Student: Which surface of the target does this antibody Fv cover?

Tutor: A helical stretch and neighbouring loops of an Activator of Hsp90 ATPase homologue 1/2-like C-terminal domain-containing protein from Anaerolineae. All structures and binding effects here are computed, not measured.

Student: The target sequence is: MEKIAVERSIWINASLEQAWGAVTEPEQLNRWYATDYHWDIPRLKTGRNVRFYNKHDDSDAQVARIEVVDPLREFTLRWKPHPQYPVVSLVTSFLLEAESAGTRVTIRESGYEAVADDERQQWLDATGGGYTMSMENLKAHLEEKPLPY

The starting Fv is: VH: DVQLQESGPSLVKPSQTLSLTCSVTGDSRAGIFLSWIRKFPGNRLEYMGYVQYEDVAIYNPSLKSRISITRDTSKNQYYLDLNSVTTEDTATYYCANLKQEYWGQGTLVTVSA VL: DIVLTQSPATLSVTPGNSVSLSCRASQSIGRRLHWYQQKSHESPRLLIKFAKVLESGIPSRFSGSGSGTDFTLSINSVETEDFGMYFCQQFSFLYITFGGGTKLEIK

Tutor: HC and LC mark the binder's heavy and light chains, each numbered sequentially. Unprefixed residues are the target's. Each mutant is built on and compared with the baseline, the best design so far.

Student: What does HC Tyr53→Asp + LC Arg31→Asn do?

Tutor: Predicted binding is about unchanged, so the baseline stays. HC Asp53 trades ring packing against Gly129, Thr132, Met133 and Tyr149 for a hydrogen bond to Tyr149. LC Asn31 gives up the Asp57 salt bridge and Ser59 hydrogen bond. New packing elsewhere may compensate.

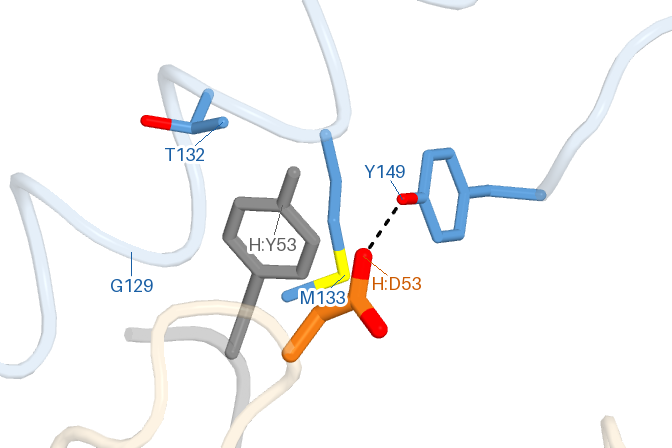
HC Tyr53→Asp beside Gly129, Thr132, Met133 and Tyr149, with the old side chain gray, the new orange and target residues blue. In every panel, a dashed line is a polar contact in that particular model; a bond that most other predictions lack is treated as absent in the text.

Student: And HC Arg29→Ser + LC Leu94→Thr?

Tutor: The modelled interaction gets weaker. HC Arg29 has little contact to lose. LC Thr94 rests against Trp123 instead of Gln122, and LC Tyr95 loses its hydrogen bond to Gln122, so loosening around that helix residue may be the cost.

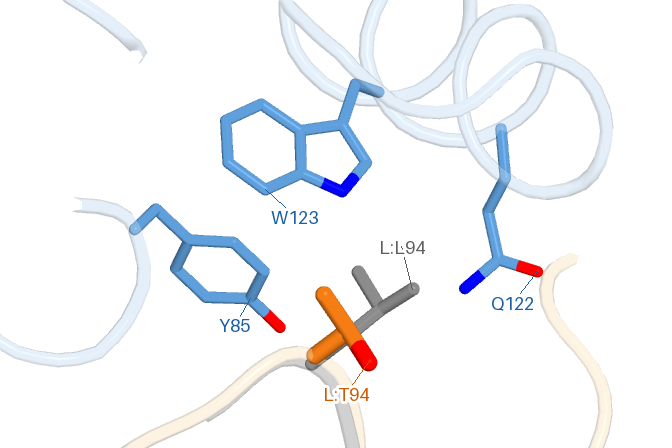
LC Leu94→Thr near Tyr85, Gln122 and Trp123.

Student: What about HC Gln52→Ala + HC Ile58→Thr + LC Arg31→Lys + LC Phe93→Leu?

Tutor: That is predicted to diminish binding. LC Lys31 keeps the Asp57 salt bridge but not the Ser59 hydrogen bond. HC Ala52 no longer reaches Ala126, and LC Leu93 leaves His82 and Gln84 for Tyr85, while HC Thr58 still meets Gln122. No single mutation can be blamed.

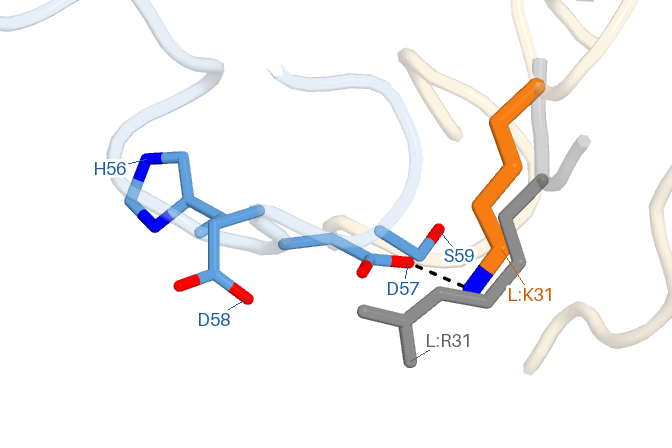
LC Arg31→Lys beside Asp57 and Ser59.

Student: HC Arg29→Met + HC Ile58→Leu?

Tutor: The computed interaction weakens. HC Leu58 still lies against Gln122, and HC Met29 finds no lasting partner. The cost may be indirect, since HC Ile32 loses its hold on Met133 and Tyr149.

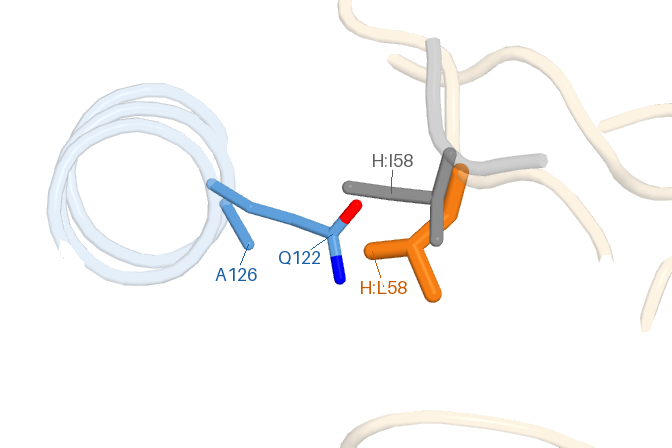
HC Ile58→Leu with Gln122 and Ala126.

Student: How does HC Tyr53→Pro + HC Glu54→Asp fare?

Tutor: The modelled interaction gets much stronger, and this becomes the baseline. HC Pro53 retains packing with Met133 and Tyr149, while the shorter HC Asp54 loses the Arg8 salt bridge and Thr132 hydrogen bond. HC Ile58 gains Asp125 and Ala126, and LC Leu94 gains Trp123. Proline restricts the backbone and may seat CDR-H2 better against the helix, though the two mutations' effects cannot be separated.

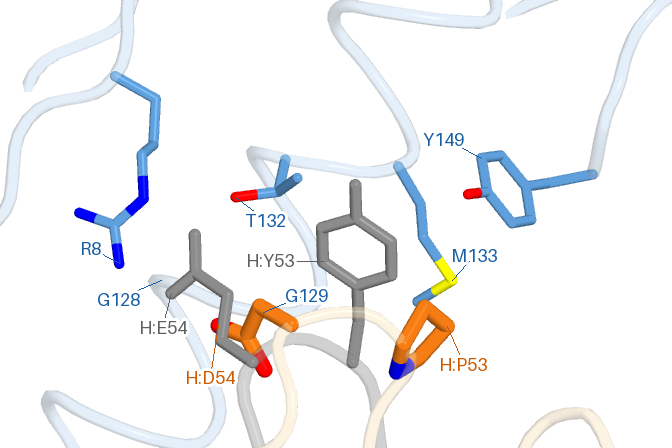
HC Tyr53→Pro + HC Glu54→Asp near Arg8, Thr132, Met133 and Tyr149.

Student: What comes of HC Ile32→Pro + HC Gln52→Phe?

Tutor: Binding is predicted to diminish. HC Pro32 still touches Tyr149. HC Phe52 exchanges a hydrogen bond to the Asp125 backbone for packing against Ala126, Gly129 and Met133. These contacts do not clearly explain the decline.

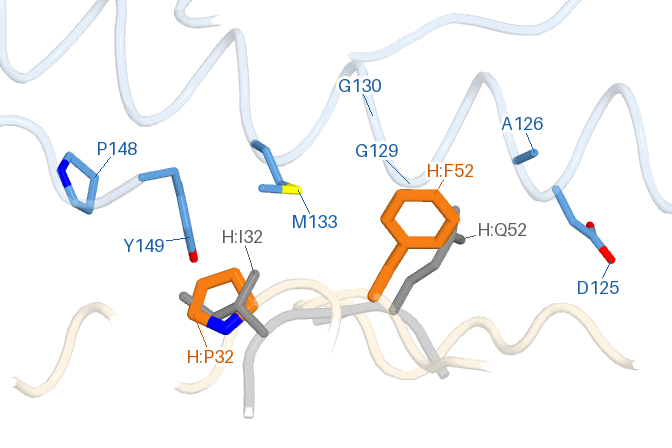
HC Ile32→Pro + HC Gln52→Phe around Asp125, Ala126, Met133 and Tyr149.

Student: And HC Tyr59→Phe + LC Ser28→Asn + LC Arg31→Glu + LC Phe93→Asp?

Tutor: This gives a weaker modelled interaction. LC Glu31 puts a negative charge beside Asp57, probably turning attraction into repulsion. LC Asp93 leaves His82 and Tyr85 for Trp123, and LC Asn28 loses a faint touch on Gln84. HC Phe59 preserves the backbone hydrogen bond to Gln122.

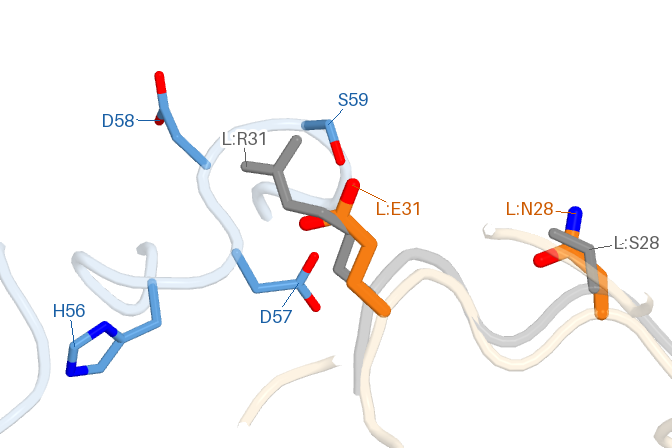
LC Arg31→Glu + LC Ser28→Asn with the loop from His56 to Ser59.

Student: HC Gln52→Tyr + HC Tyr59→Ile?

Tutor: Predicted binding diminishes sharply. HC Tyr52 packs much as phenylalanine does and hydrogen-bonds to the Ala126 backbone, but HC Ile59 loses the backbone bond to Gln122. That loss, or the need to accommodate the hydroxyl, could be responsible.

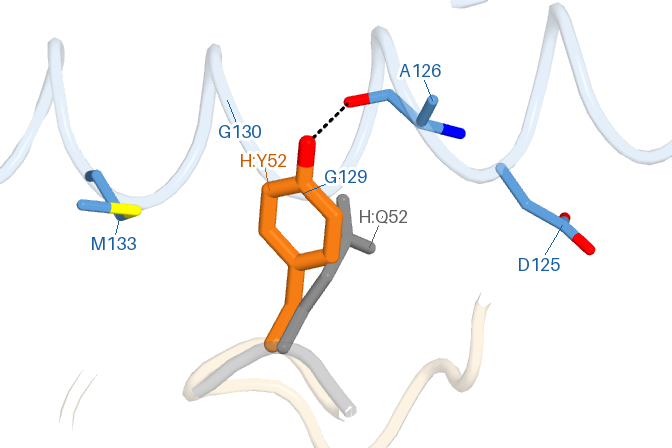
HC Gln52→Tyr near Ala126, Gly129 and Met133.

Student: What happens with HC Ile58→Leu + LC Arg32→Ser?

Tutor: The interaction gets far weaker in the model. LC Ser32 cannot form the salt bridge to Asp60. HC Leu58 shifts from Asp125 to Gln122, and both HC Tyr59 and LC Tyr95 lose hydrogen bonds to Gln122. Both sites may contribute.

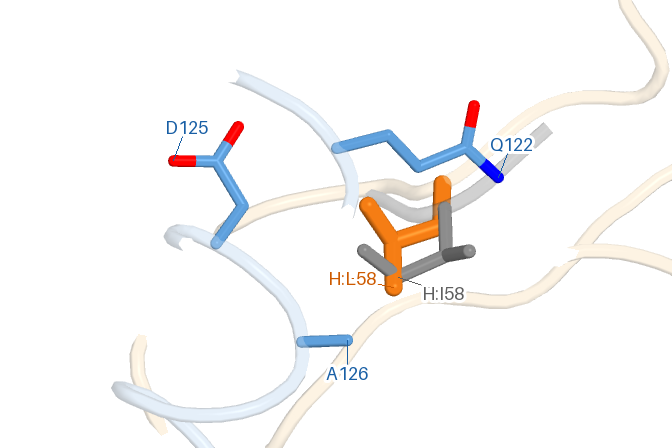
HC Ile58→Leu beside Gln122, Asp125 and Ala126.

Student: And HC Ala57→Val + LC Ser92→Glu?

Tutor: The pair is predicted to diminish binding greatly. LC Glu92 gains a hydrogen bond to His82, and HC Val57 loses only a glancing contact with Gln122, so the contacts leave this unexplained.

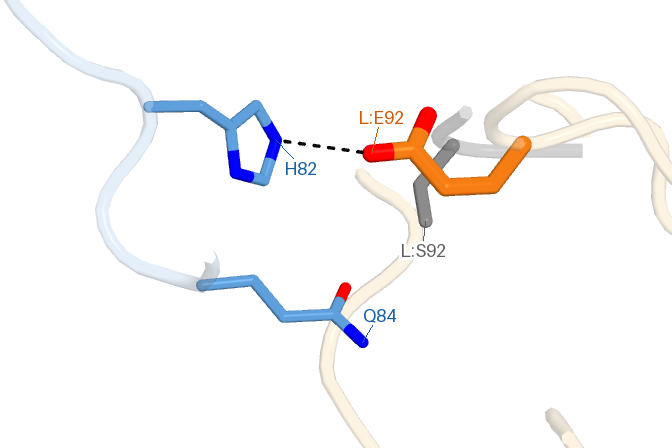
LC Ser92→Glu with His82 and Gln84.

Student: How about HC Asp54→Gln + HC Ile58→Trp?

Tutor: The modelled interaction is much weaker, although HC Gln54 meets Thr132 and hydrogen-bonds to Tyr149. HC Trp58 sits on Gln122 instead of Asp125 and Ala126, while LC Leu94 and LC Tyr95 lose Gln122. The bulky ring may displace these neighbours.

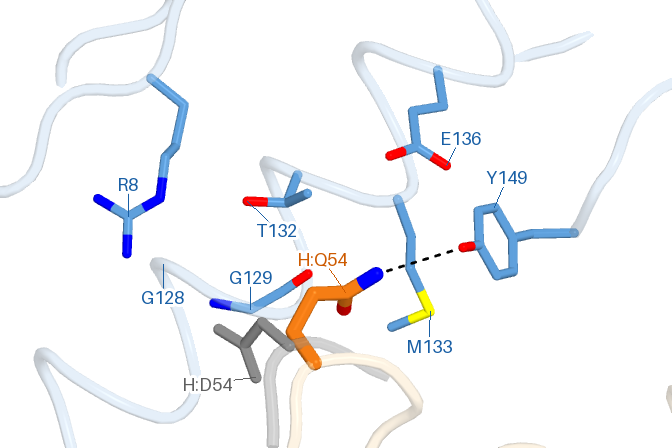
HC Asp54→Gln near Arg8, Thr132 and Tyr149.

Student: LC Gly30→Asn + LC Arg31→Asn?

Tutor: Predicted binding holds about level, and the baseline stays. LC Asn30 hydrogen-bonds to Asp60, and LC Asn31 to Asn54 and Asp57. Neutral amides seem able to make up for the lost Asp57 salt bridge.

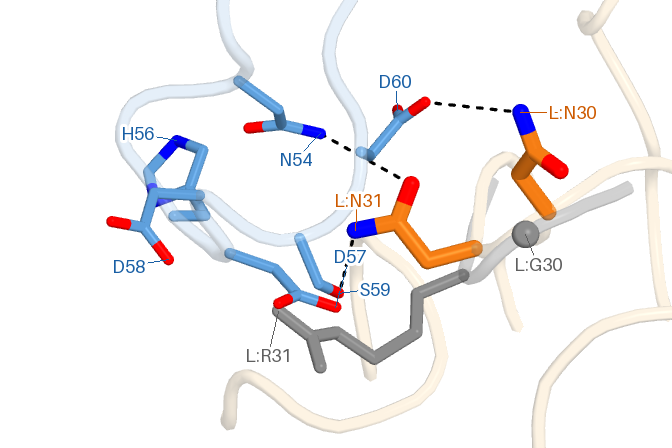
LC Gly30→Asn + LC Arg31→Asn beside Asn54, Asp57 and Asp60.

Student: What does LC Arg32→Lys + LC Ser92→Thr do?

Tutor: It leaves the modelled interaction much the same and is not kept. LC Lys32 preserves the Asp60 salt bridge, suggesting that either positive side chain serves. LC Thr92 only grazes His82.

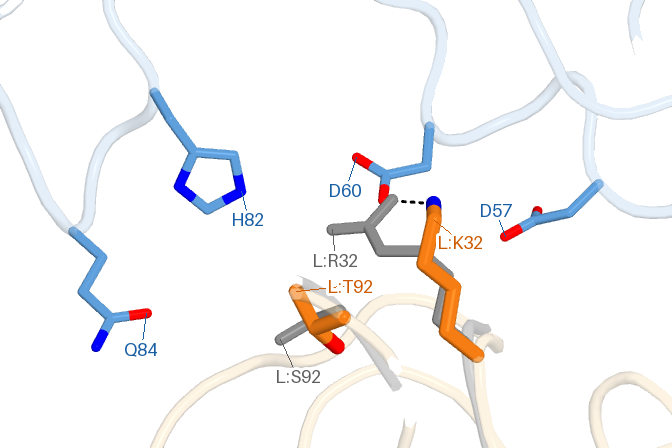
LC Arg32→Lys + LC Ser92→Thr near Asp60 and His82.

Student: And HC Gln52→Phe + HC Val56→Thr + LC Arg32→Lys + LC Val53→Lys?

Tutor: Together they are predicted to boost binding, and all enter the baseline. HC Phe52 covers Ala126, Gly129, Gly130 and Met133, where small helix residues leave room for a ring. HC Thr56 stays against Asp125. LC Lys32 pairs with both Asp57 and Asp60, LC Lys53 turns packing with His56 into a hydrogen bond, and HC Lys99 gains a salt bridge to Asp36. Since HC Phe52 also appears in a losing mutant, its companions probably matter.

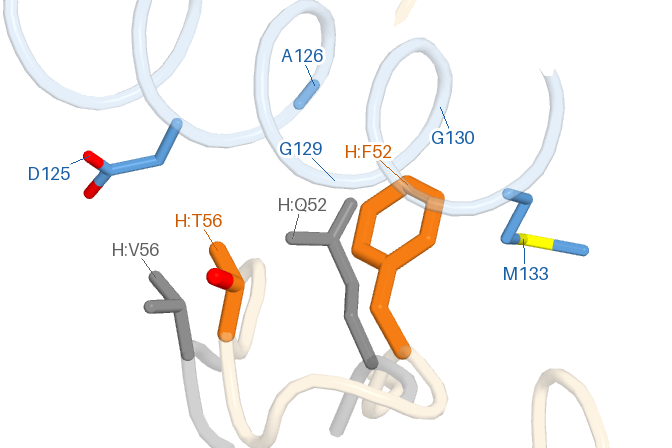
HC Gln52→Phe + HC Val56→Thr with Asp125, Ala126, Gly129, Gly130 and Met133.

Student: What about HC Phe52→Asp + LC Phe93→Leu?

Tutor: The computed interaction gets far weaker. The binder cannot be placed reliably, so no new contacts can be read. Removing the rings from the helix and His82 is a plausible cause, particularly as aspartate would bring charge to a nonpolar patch.

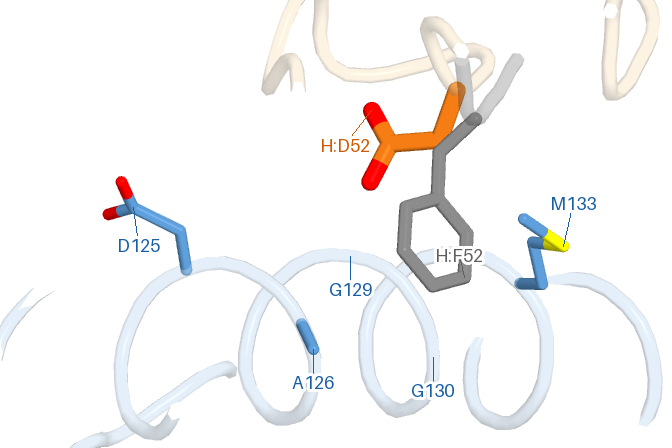
HC Phe52→Asp with Ala126, Gly129, Gly130 and Met133.

Student: And HC Phe33→Ile + LC Ile96→Ala?

Tutor: The modelled interaction gets stronger, and both are kept. HC Ile33 maintains contact with Met133, while LC position 96 has no persistent target contact either way. HC Ala30 gains a backbone-to-backbone hydrogen bond with Pro148 and meets Tyr149, which HC Ile32 releases. Smaller side chains may let CDR-H1 settle differently.

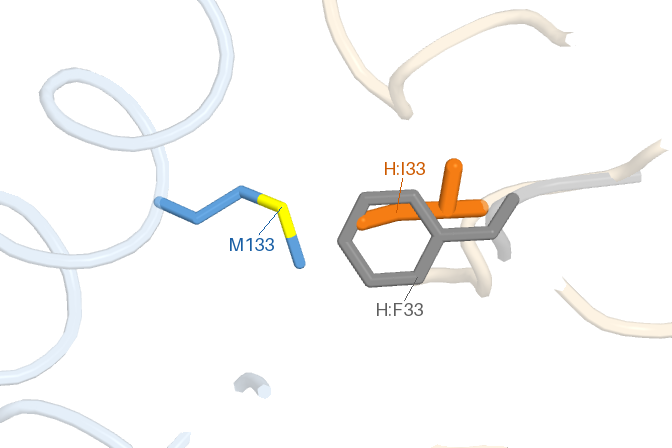
HC Phe33→Ile beside Met133.

Student: Which design is best overall?

Tutor: That last mutant, with a confidently modelled interface and much stronger predicted binding than the start. It carries HC Ile33, Phe52, Pro53, Asp54 and Thr56, plus LC Lys32, Lys53 and Ala96.

Its sequence is: VH: DVQLQESGPSLVKPSQTLSLTCSVTGDSRAGIILSWIRKFPGNRLEYMGYVFPDDTAIYNPSLKSRISITRDTSKNQYYLDLNSVTTEDTATYYCANLKQEYWGQGTLVTVSA VL: DIVLTQSPATLSVTPGNSVSLSCRASQSIGRKLHWYQQKSHESPRLLIKFAKKLESGIPSRFSGSGSGTDFTLSINSVETEDFGMYFCQQFSFLYATFGGGTKLEIK

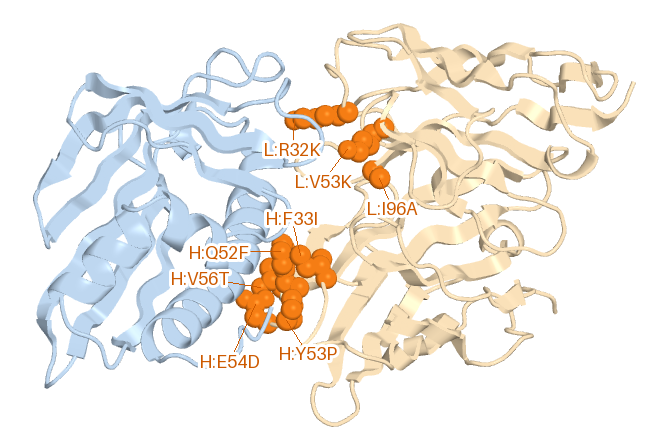
The final complex, with the target pale blue, the binder pale orange and side chains that differ from the start as orange spheres.

Student: So what does this target want from a binder?

Tutor: The predictions favor nonpolar packing along the helix: HC Phe52 over Gly129 and Gly130, HC Ile33 and HC Pro53 against Met133, and HC Ile58 and LC Leu94 around Gln122. Backbone hydrogen bonds from HC Tyr59 to Gln122 and HC Ala30 to Pro148 flank this patch.

At the acidic loops, they favor positive or hydrogen-bonding side chains: lysine or arginine at LC 32 for Asp60, arginine or asparagine at LC 31, and HC Lys99 for Asp36.

They argue against acidic residues at HC 52 or LC 31, removing the charge at LC 32, and replacing HC Ile58 or LC Phe93. Each of these lessons is an inference from mutations made in combination.